# Fitting an antibody to BamE, one mutation at a time

The target is BamE, a subunit of the beta-barrel assembly machine from Ferrimonas: MRWMGITVAALLLLSGCSRITQDNYDKLELGMSKADVEAVIGRADDCSGSMGTETCVWGTDQRQIKVGFAADRAMLFTHKGL

The starting binder is an antibody Fv: VH: EVQLVESGGGLVQPGGSLRLSCAASGFTLSGYFIHWVRQAPGKGLEWVARIKASVGIINYADSVKGRFTISADTSKNTAYLQMNSLRAEDTAVYYCARFFDYQRGDTPDYWGQGTLVTVSS VL: DIQMTQSPSSLSASVGDRVTITCRASQDILILLAWYQQKPGKAPKLLIYSASSLQSGVPSRFSGSGSGTDFTLTISSLQPEDFATYYCQQYQPKPLTFGQGTKVEIK

Folding the sequences together gives this model.
């Protein structure tokens, strides 16, 4: 438990195969919680928002999934480069 | 043109079995959720099951879980509903449908014409 | 499971009337609600998605509103082809559930 930070870095290296794929994007559904989405495509790389809304991004500017949440329910999905 | 055509309905005794087919044309069935929705005579709509074969997602309503099995044959572009241990309350018109897919930008829904299943003792 | 309750169960109206149908969800579903029209012997047809978004090809006399638990379908001036049964449906979370339907009959 004490080495979660180191373990996270090691897990990222061990998971070098991207979960940012068309097949995984196709599993996402409206109304999923952020936790549900992360169970499919991994932890979000960046999230921003306020007042019960949040937009999270997975991947890079060239290959990404983006999900918009309202009240912890996915309302918008986009992707590129998959 | 997208089409869904159900077949396989008929008269069956309680405890019996039927297999319904949902033949798709105008799109690749395995890439979309295909739903079964039933409507008992004079009653409302009840969702039954869904499949998205390309990613292996299947879900059932509690009322049919353990008795019904949804599947797809991608080579025939067809989904199936195997109905076992049929009961009188399973009597309904069964529709297959591709609901609109907000994620894909598809806005139209597509439904078949329905097939009647009658479970009568 | 989320229960969807429609009101009224049936109504009688004349051509030209404004018709309002309500749908209540047993839990907050945000705007994840659709409205369907069904005529006798036919499959349902989508009218409204995301609570208020009009499906392409649906006449502008149809409108939807609401969020959370309380939703409304309005037909601003009823036409002869609008006599049908209307269903609301929540499409998250699973299982998907429909309201019991509202039958709109000619007066």

The site of interest on BamE combines helical residues (Asp23 and Tyr25 to Lys27), a loop from Leu28 to Met32, and a patch lying mostly on strands (Ala70, Ala71, Arg73, Met75 and Phe77). HC and LC mark the antibody's heavy and light chains, each numbered sequentially.

All structures and binding effects here are computed, and it would take experiments to confirm them. Each variant is compared with the baseline, the best design so far. The first baseline is the starting antibody, which cannot be placed reliably on BamE.

## The heavy chain loops

Q: What does isoleucine in place of HC Val55 do in CDR-H2?

A: The variant ranks lower. Isoleucine adds a carbon to a branched hydrophobic side chain, but neither design has a dependable pose, so contacts cannot explain the drop.

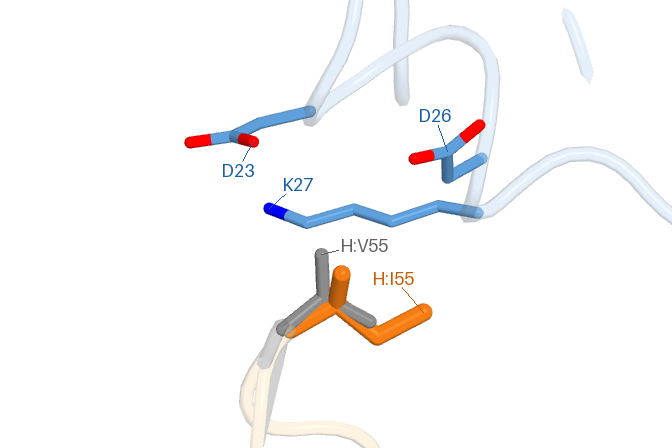
Isoleucine (orange) in place of HC Val55 (gray), with BamE Asp23, Asp26 and Lys27 in blue. Throughout, dashed lines are the polar contacts of just the one model drawn; only those that persist from model to model count as bonds in the text.

Q: How does phenylalanine fare in place of HC Ile57, in the same loop?

A: Predicted affinity decreases. The antibody's placement is uncertain with or without the aromatic ring, leaving the cause unknown.

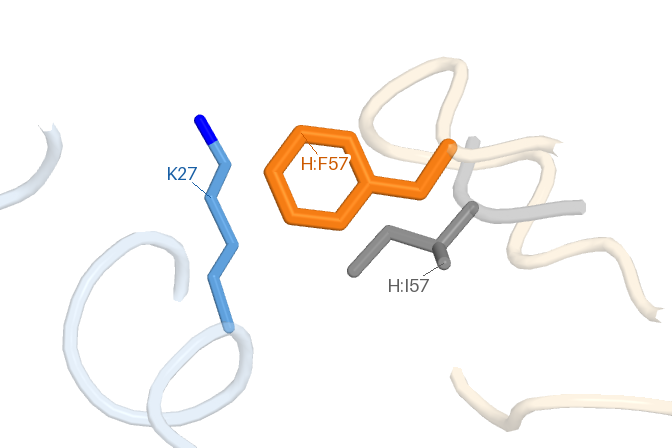
Phenylalanine in place of HC Ile57, with BamE Lys27.

Q: What about phenylalanine in place of HC Tyr102, in CDR-H3?

A: The predicted effect is about neutral. Removing the tyrosine hydroxyl leaves the pose unresolved, and the starting antibody remains the baseline.

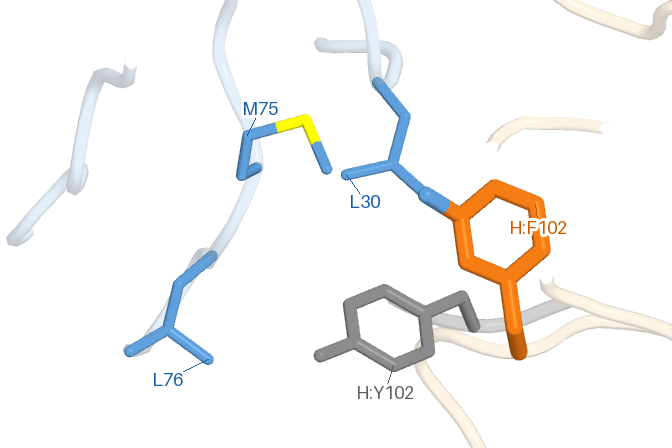
Phenylalanine in place of HC Tyr102, with BamE Leu30, Met75 and Leu76.

## The first light chain loop

Q: What happens with phenylalanine in place of LC Leu30, in CDR-L1?

A: Predicted affinity increases, and this variant becomes the baseline. A well-defined pose emerges, with the ring against BamE Ala70, Ala71, Arg73 and Met75. The small alanines plausibly leave room for a broad ring, while methionine and the arginine's carbon chain offer it nonpolar surface.

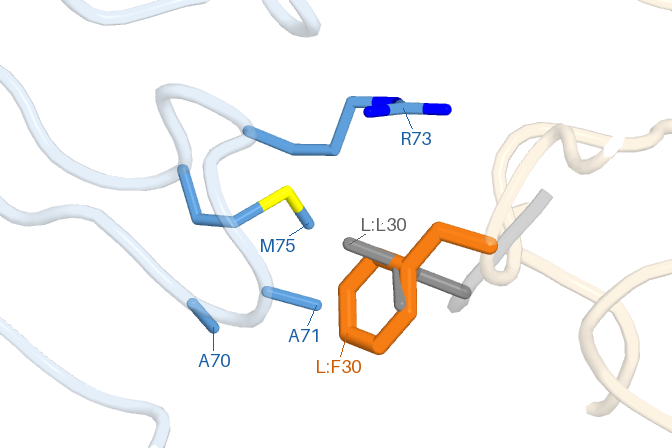
Phenylalanine in place of LC Leu30, with BamE Ala70, Ala71, Arg73 and Met75.

Q: And isoleucine in place of nearby LC Asp28?

A: This is a far poorer predicted binder. The aspartate's backbone hydrogen bonds to BamE Arg73, whereas the variant has no trustworthy placement. Isoleucine has the same backbone atoms, so aspartate may matter by shaping the loop or by holding a negative charge near the arginine.

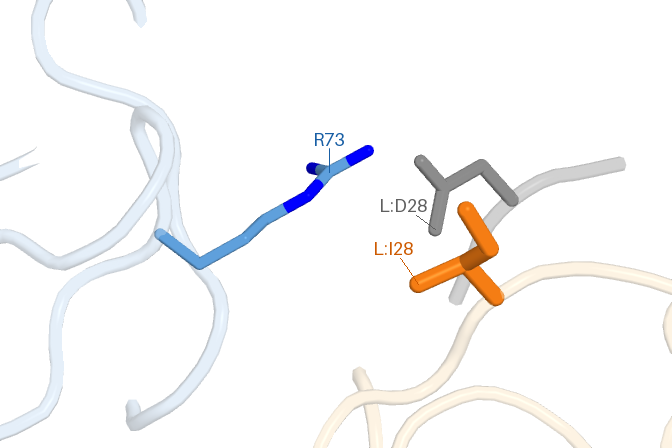
Isoleucine in place of LC Asp28, with BamE Arg73.

## Around BamE Glu29 and Leu30

Q: What is the effect of valine in place of HC Tyr102?

A: The mutation is predicted to be helpful and joins LC Phe30 in the baseline. Both side chains rest on BamE Leu30, so the contacts alone do not explain the gain. Compact, nonpolar valine may simply fit that leucine more comfortably.

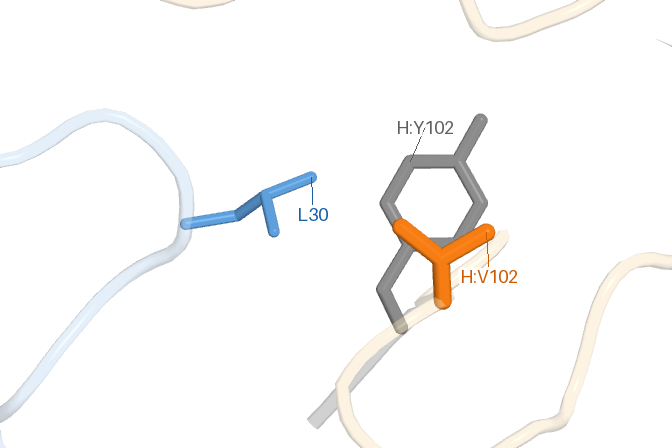
Valine in place of HC Tyr102, with BamE Leu30.

Q: How does leucine do in place of HC Phe33, in CDR-H1?

A: It ranks about level with the baseline and is not kept. The ring lies against BamE Glu29, which leucine only grazes. New contacts may compensate: HC Gln103 hydrogen bonds to the backbone of BamE Phe77, LC Gln92 hydrogen bonds to BamE Arg73, and LC Pro93 meets BamE Leu30.

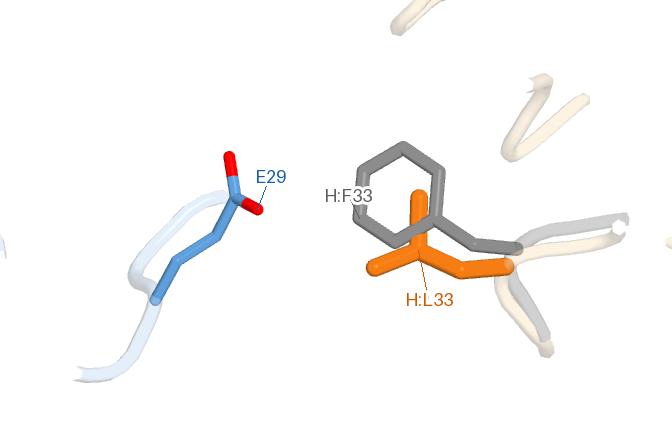
Leucine in place of HC Phe33, with BamE Glu29.

## Around BamE Arg73 and Met75

Q: What does arginine do in place of LC Phe30?

A: Predicted affinity decreases sharply. The ring's fit against BamE Ala70, Ala71, Arg73 and Met75 gives way to an uncertain pose. A positive charge probably sits badly beside BamE Arg73, and since leucine also trails phenylalanine here, the ring's shape seems to count too.

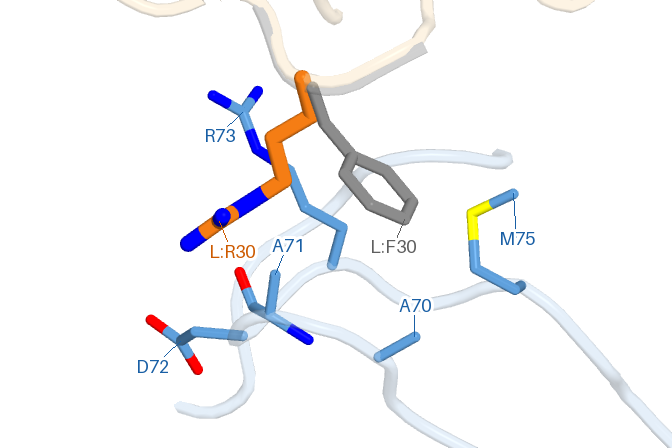
Arginine in place of LC Phe30, overlaid on the baseline pose with BamE Ala70, Ala71, Asp72, Arg73 and Met75.

Q: What about tyrosine in place of LC Ile29?

A: The variant ranks far lower. Isoleucine only brushes BamE Arg73, yet with tyrosine the antibody can no longer be placed with confidence. The isoleucine may support the loop's shape in a way that a bulky ring cannot.

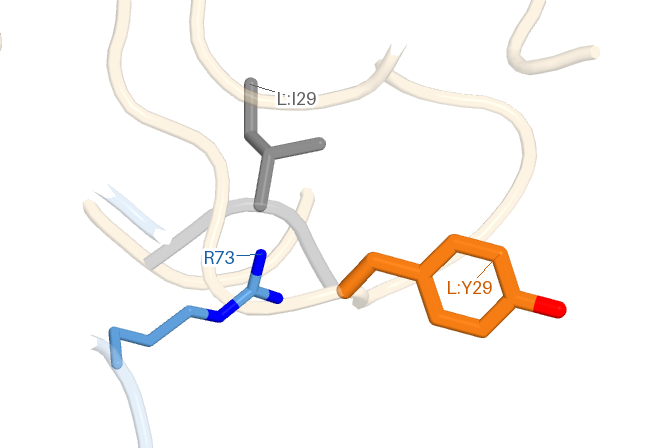
Tyrosine in place of LC Ile29, overlaid on the baseline pose with BamE Arg73.

Q: How does glutamate fare in place of LC Ile31?

A: The predicted effect is strongly negative. Isoleucine sits against BamE Met75, while the variant lacks a reliable pose. A carboxylate is costly to pull out of water, and methionine likely offers it little in return.

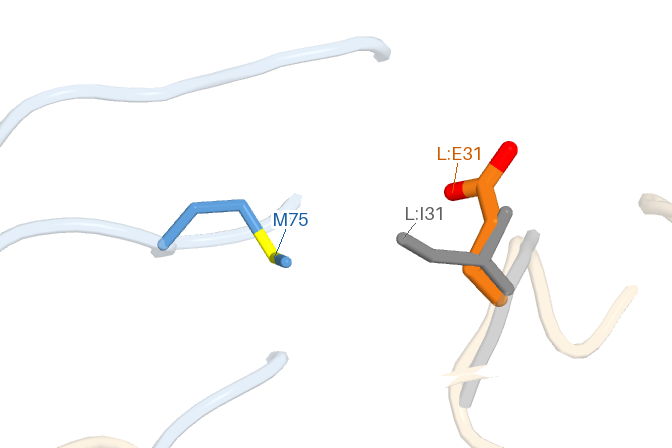
Glutamate in place of LC Ile31, overlaid on the baseline pose with BamE Met75.

Q: What comes of methionine in place of LC Leu32?

A: It makes a poorer predicted binder. Methionine retains leucine's contacts with BamE Leu30 and Met75 and also reaches BamE Gly31, so no lost contact explains the result. Its more flexible chain may cost more to hold still.

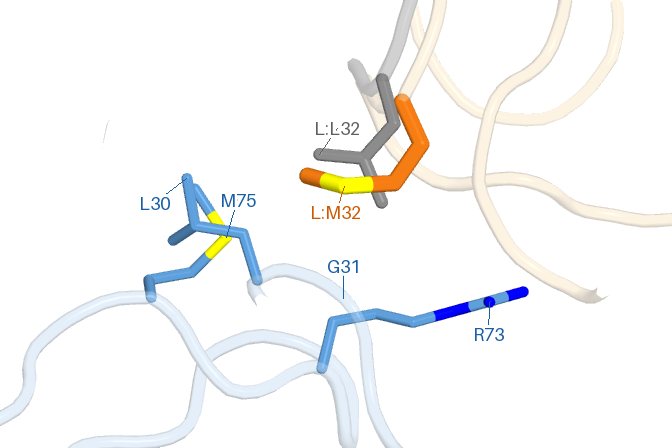
Methionine in place of LC Leu32, with BamE Leu30, Gly31, Arg73 and Met75.

Q: And proline in place of LC Ile31?

A: This is predicted to be very harmful. Proline still touches BamE Met75, and BamE Arg73 gains a salt bridge with LC Asp28 and a hydrogen bond with the backbone of LC Phe30. However, LC Phe30 leaves BamE Ala70 and Ala71, and HC Val102 leaves BamE Leu30. Proline's constrained backbone may reshape the loop, sacrificing packing worth more than the new polar contacts.

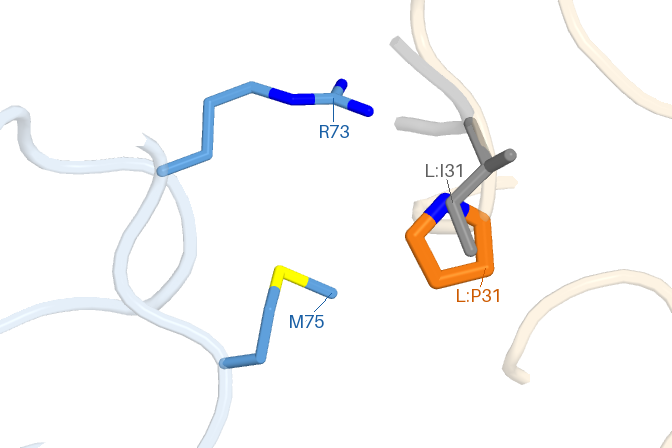
Proline in place of LC Ile31, with BamE Arg73 and Met75.

## Where CDR-H3 meets BamE

Q: What happens with lysine in place of HC Gln103?

A: Predicted affinity increases greatly, and the mutation enters the baseline. Glutamine leans on BamE Phe77. Lysine keeps that contact, lies along BamE Tyr25 and Leu28, and hydrogen bonds to the backbones of both. Its long carbon chain probably suits these hydrophobic neighbours while delivering the amino group to backbone carbonyls.

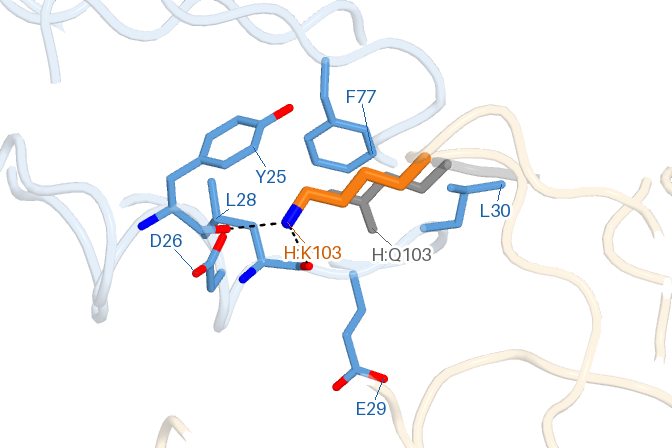
Lysine in place of HC Gln103, with BamE Tyr25, Asp26, Leu28, Glu29, Leu30 and Phe77.

Q: How does phenylalanine do in place of HC Val102?

A: It ranks lower, so valine stays. Either residue contacts BamE Leu30, and in the variant LC Tyr91 does too. With both tyrosine and phenylalanine behind valine, this position appears to prefer a compact side chain to a ring.

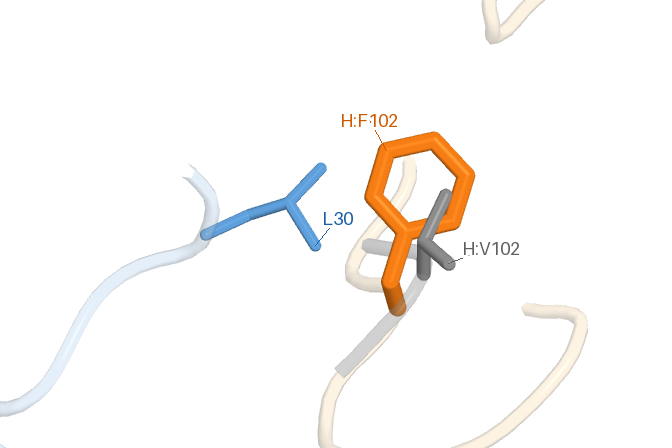
Phenylalanine in place of HC Val102, with BamE Leu30.

## Beside BamE Arg73 and Lys27

Q: What is the effect of aspartate in place of LC Ile29?

A: The variant is a much poorer predicted binder. Aspartate turns a glancing contact with BamE Arg73 into a salt bridge, but LC Asp28 loses its backbone hydrogen bond to that arginine, and LC Phe30 slips off BamE Ala70 and Ala71. As with tyrosine here, the result suggests that isoleucine positions its neighbours.

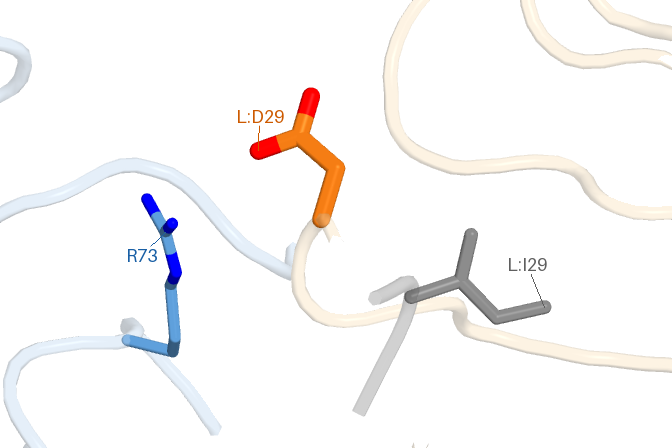
Aspartate in place of LC Ile29, with BamE Arg73 and the baseline antibody overlaid on the variant's pose.

Q: What does threonine do in place of HC Ile57?

A: It is predicted to be roughly harmless, and the baseline is unchanged. Isoleucine rests on BamE Lys27, which threonine hardly reaches. A new contact between HC Val55 and BamE Asp26 may offset the difference.

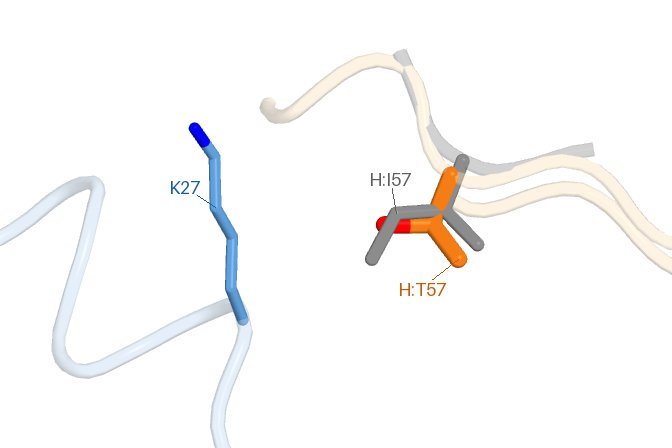
Threonine in place of HC Ile57, with BamE Lys27.

## The whole interface

The best design carries LC Phe30, HC Val102 and HC Lys103. It ranks far higher than the starting antibody and has a confidently predicted interface.

Its sequence is: VH: EVQLVESGGGLVQPGGSLRLSCAASGFTLSGYFIHWVRQAPGKGLEWVARIKASVGIINYADSVKGRFTISADTSKNTAYLQMNSLRAEDTAVYYCARFFDVKRGDTPDYWGQGTLVTVSS VL: DIQMTQSPSSLSASVGDRVTITCRASQDIFILLAWYQQKPGKAPKLLIYSASSLQSGVPSRFSGSGSGTDFTLTISSLQPEDFATYYCQQYQPKPLTFGQGTKVEIK

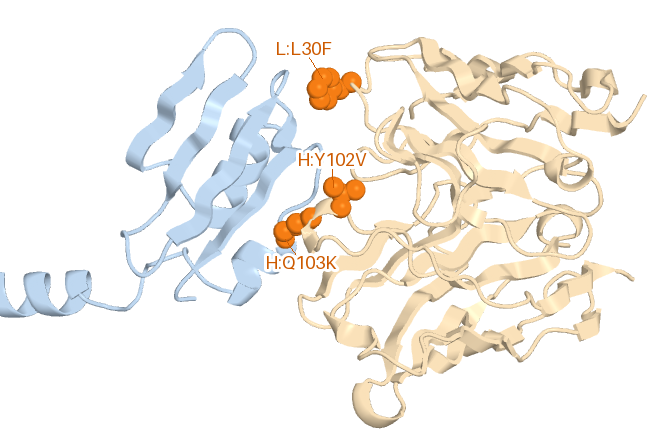
The final complex, with BamE in pale blue, the antibody in pale orange and the mutated side chains as orange spheres.

On the light chain, the predictions favor an aromatic ring at LC 30 over BamE Ala70, Ala71, Arg73 and Met75, with branched hydrophobic residues at LC 31 and LC 32 against the same methionine. They also favor keeping LC Asp28 and LC Ile29, probably to preserve the loop's shape. On the heavy chain, they favor compact valine at HC 102 against BamE Leu30, and lysine at HC 103 to combine packing with hydrogen bonds to the backbone of BamE Tyr25 and Leu28.

Positions that were never varied complete the modelled interface. HC Arg50 forms a salt bridge with BamE Glu29, HC Lys52 hydrogen bonds to the backbone of BamE Asp26, LC Gln92 hydrogen bonds to BamE Arg73, and LC Pro93 covers BamE Glu29, Gly31 and Met32. There is some latitude at HC 33 for leucine and at HC 57 for threonine.

The predictions disfavor extra bulk at HC 55, HC 57 and HC 102, methionine at LC 32, and especially the charges, tyrosine and proline tried across LC 29 to LC 31. In these models, a new salt bridge to BamE Arg73 does not make up for pulling LC Phe30 off its alanine patch.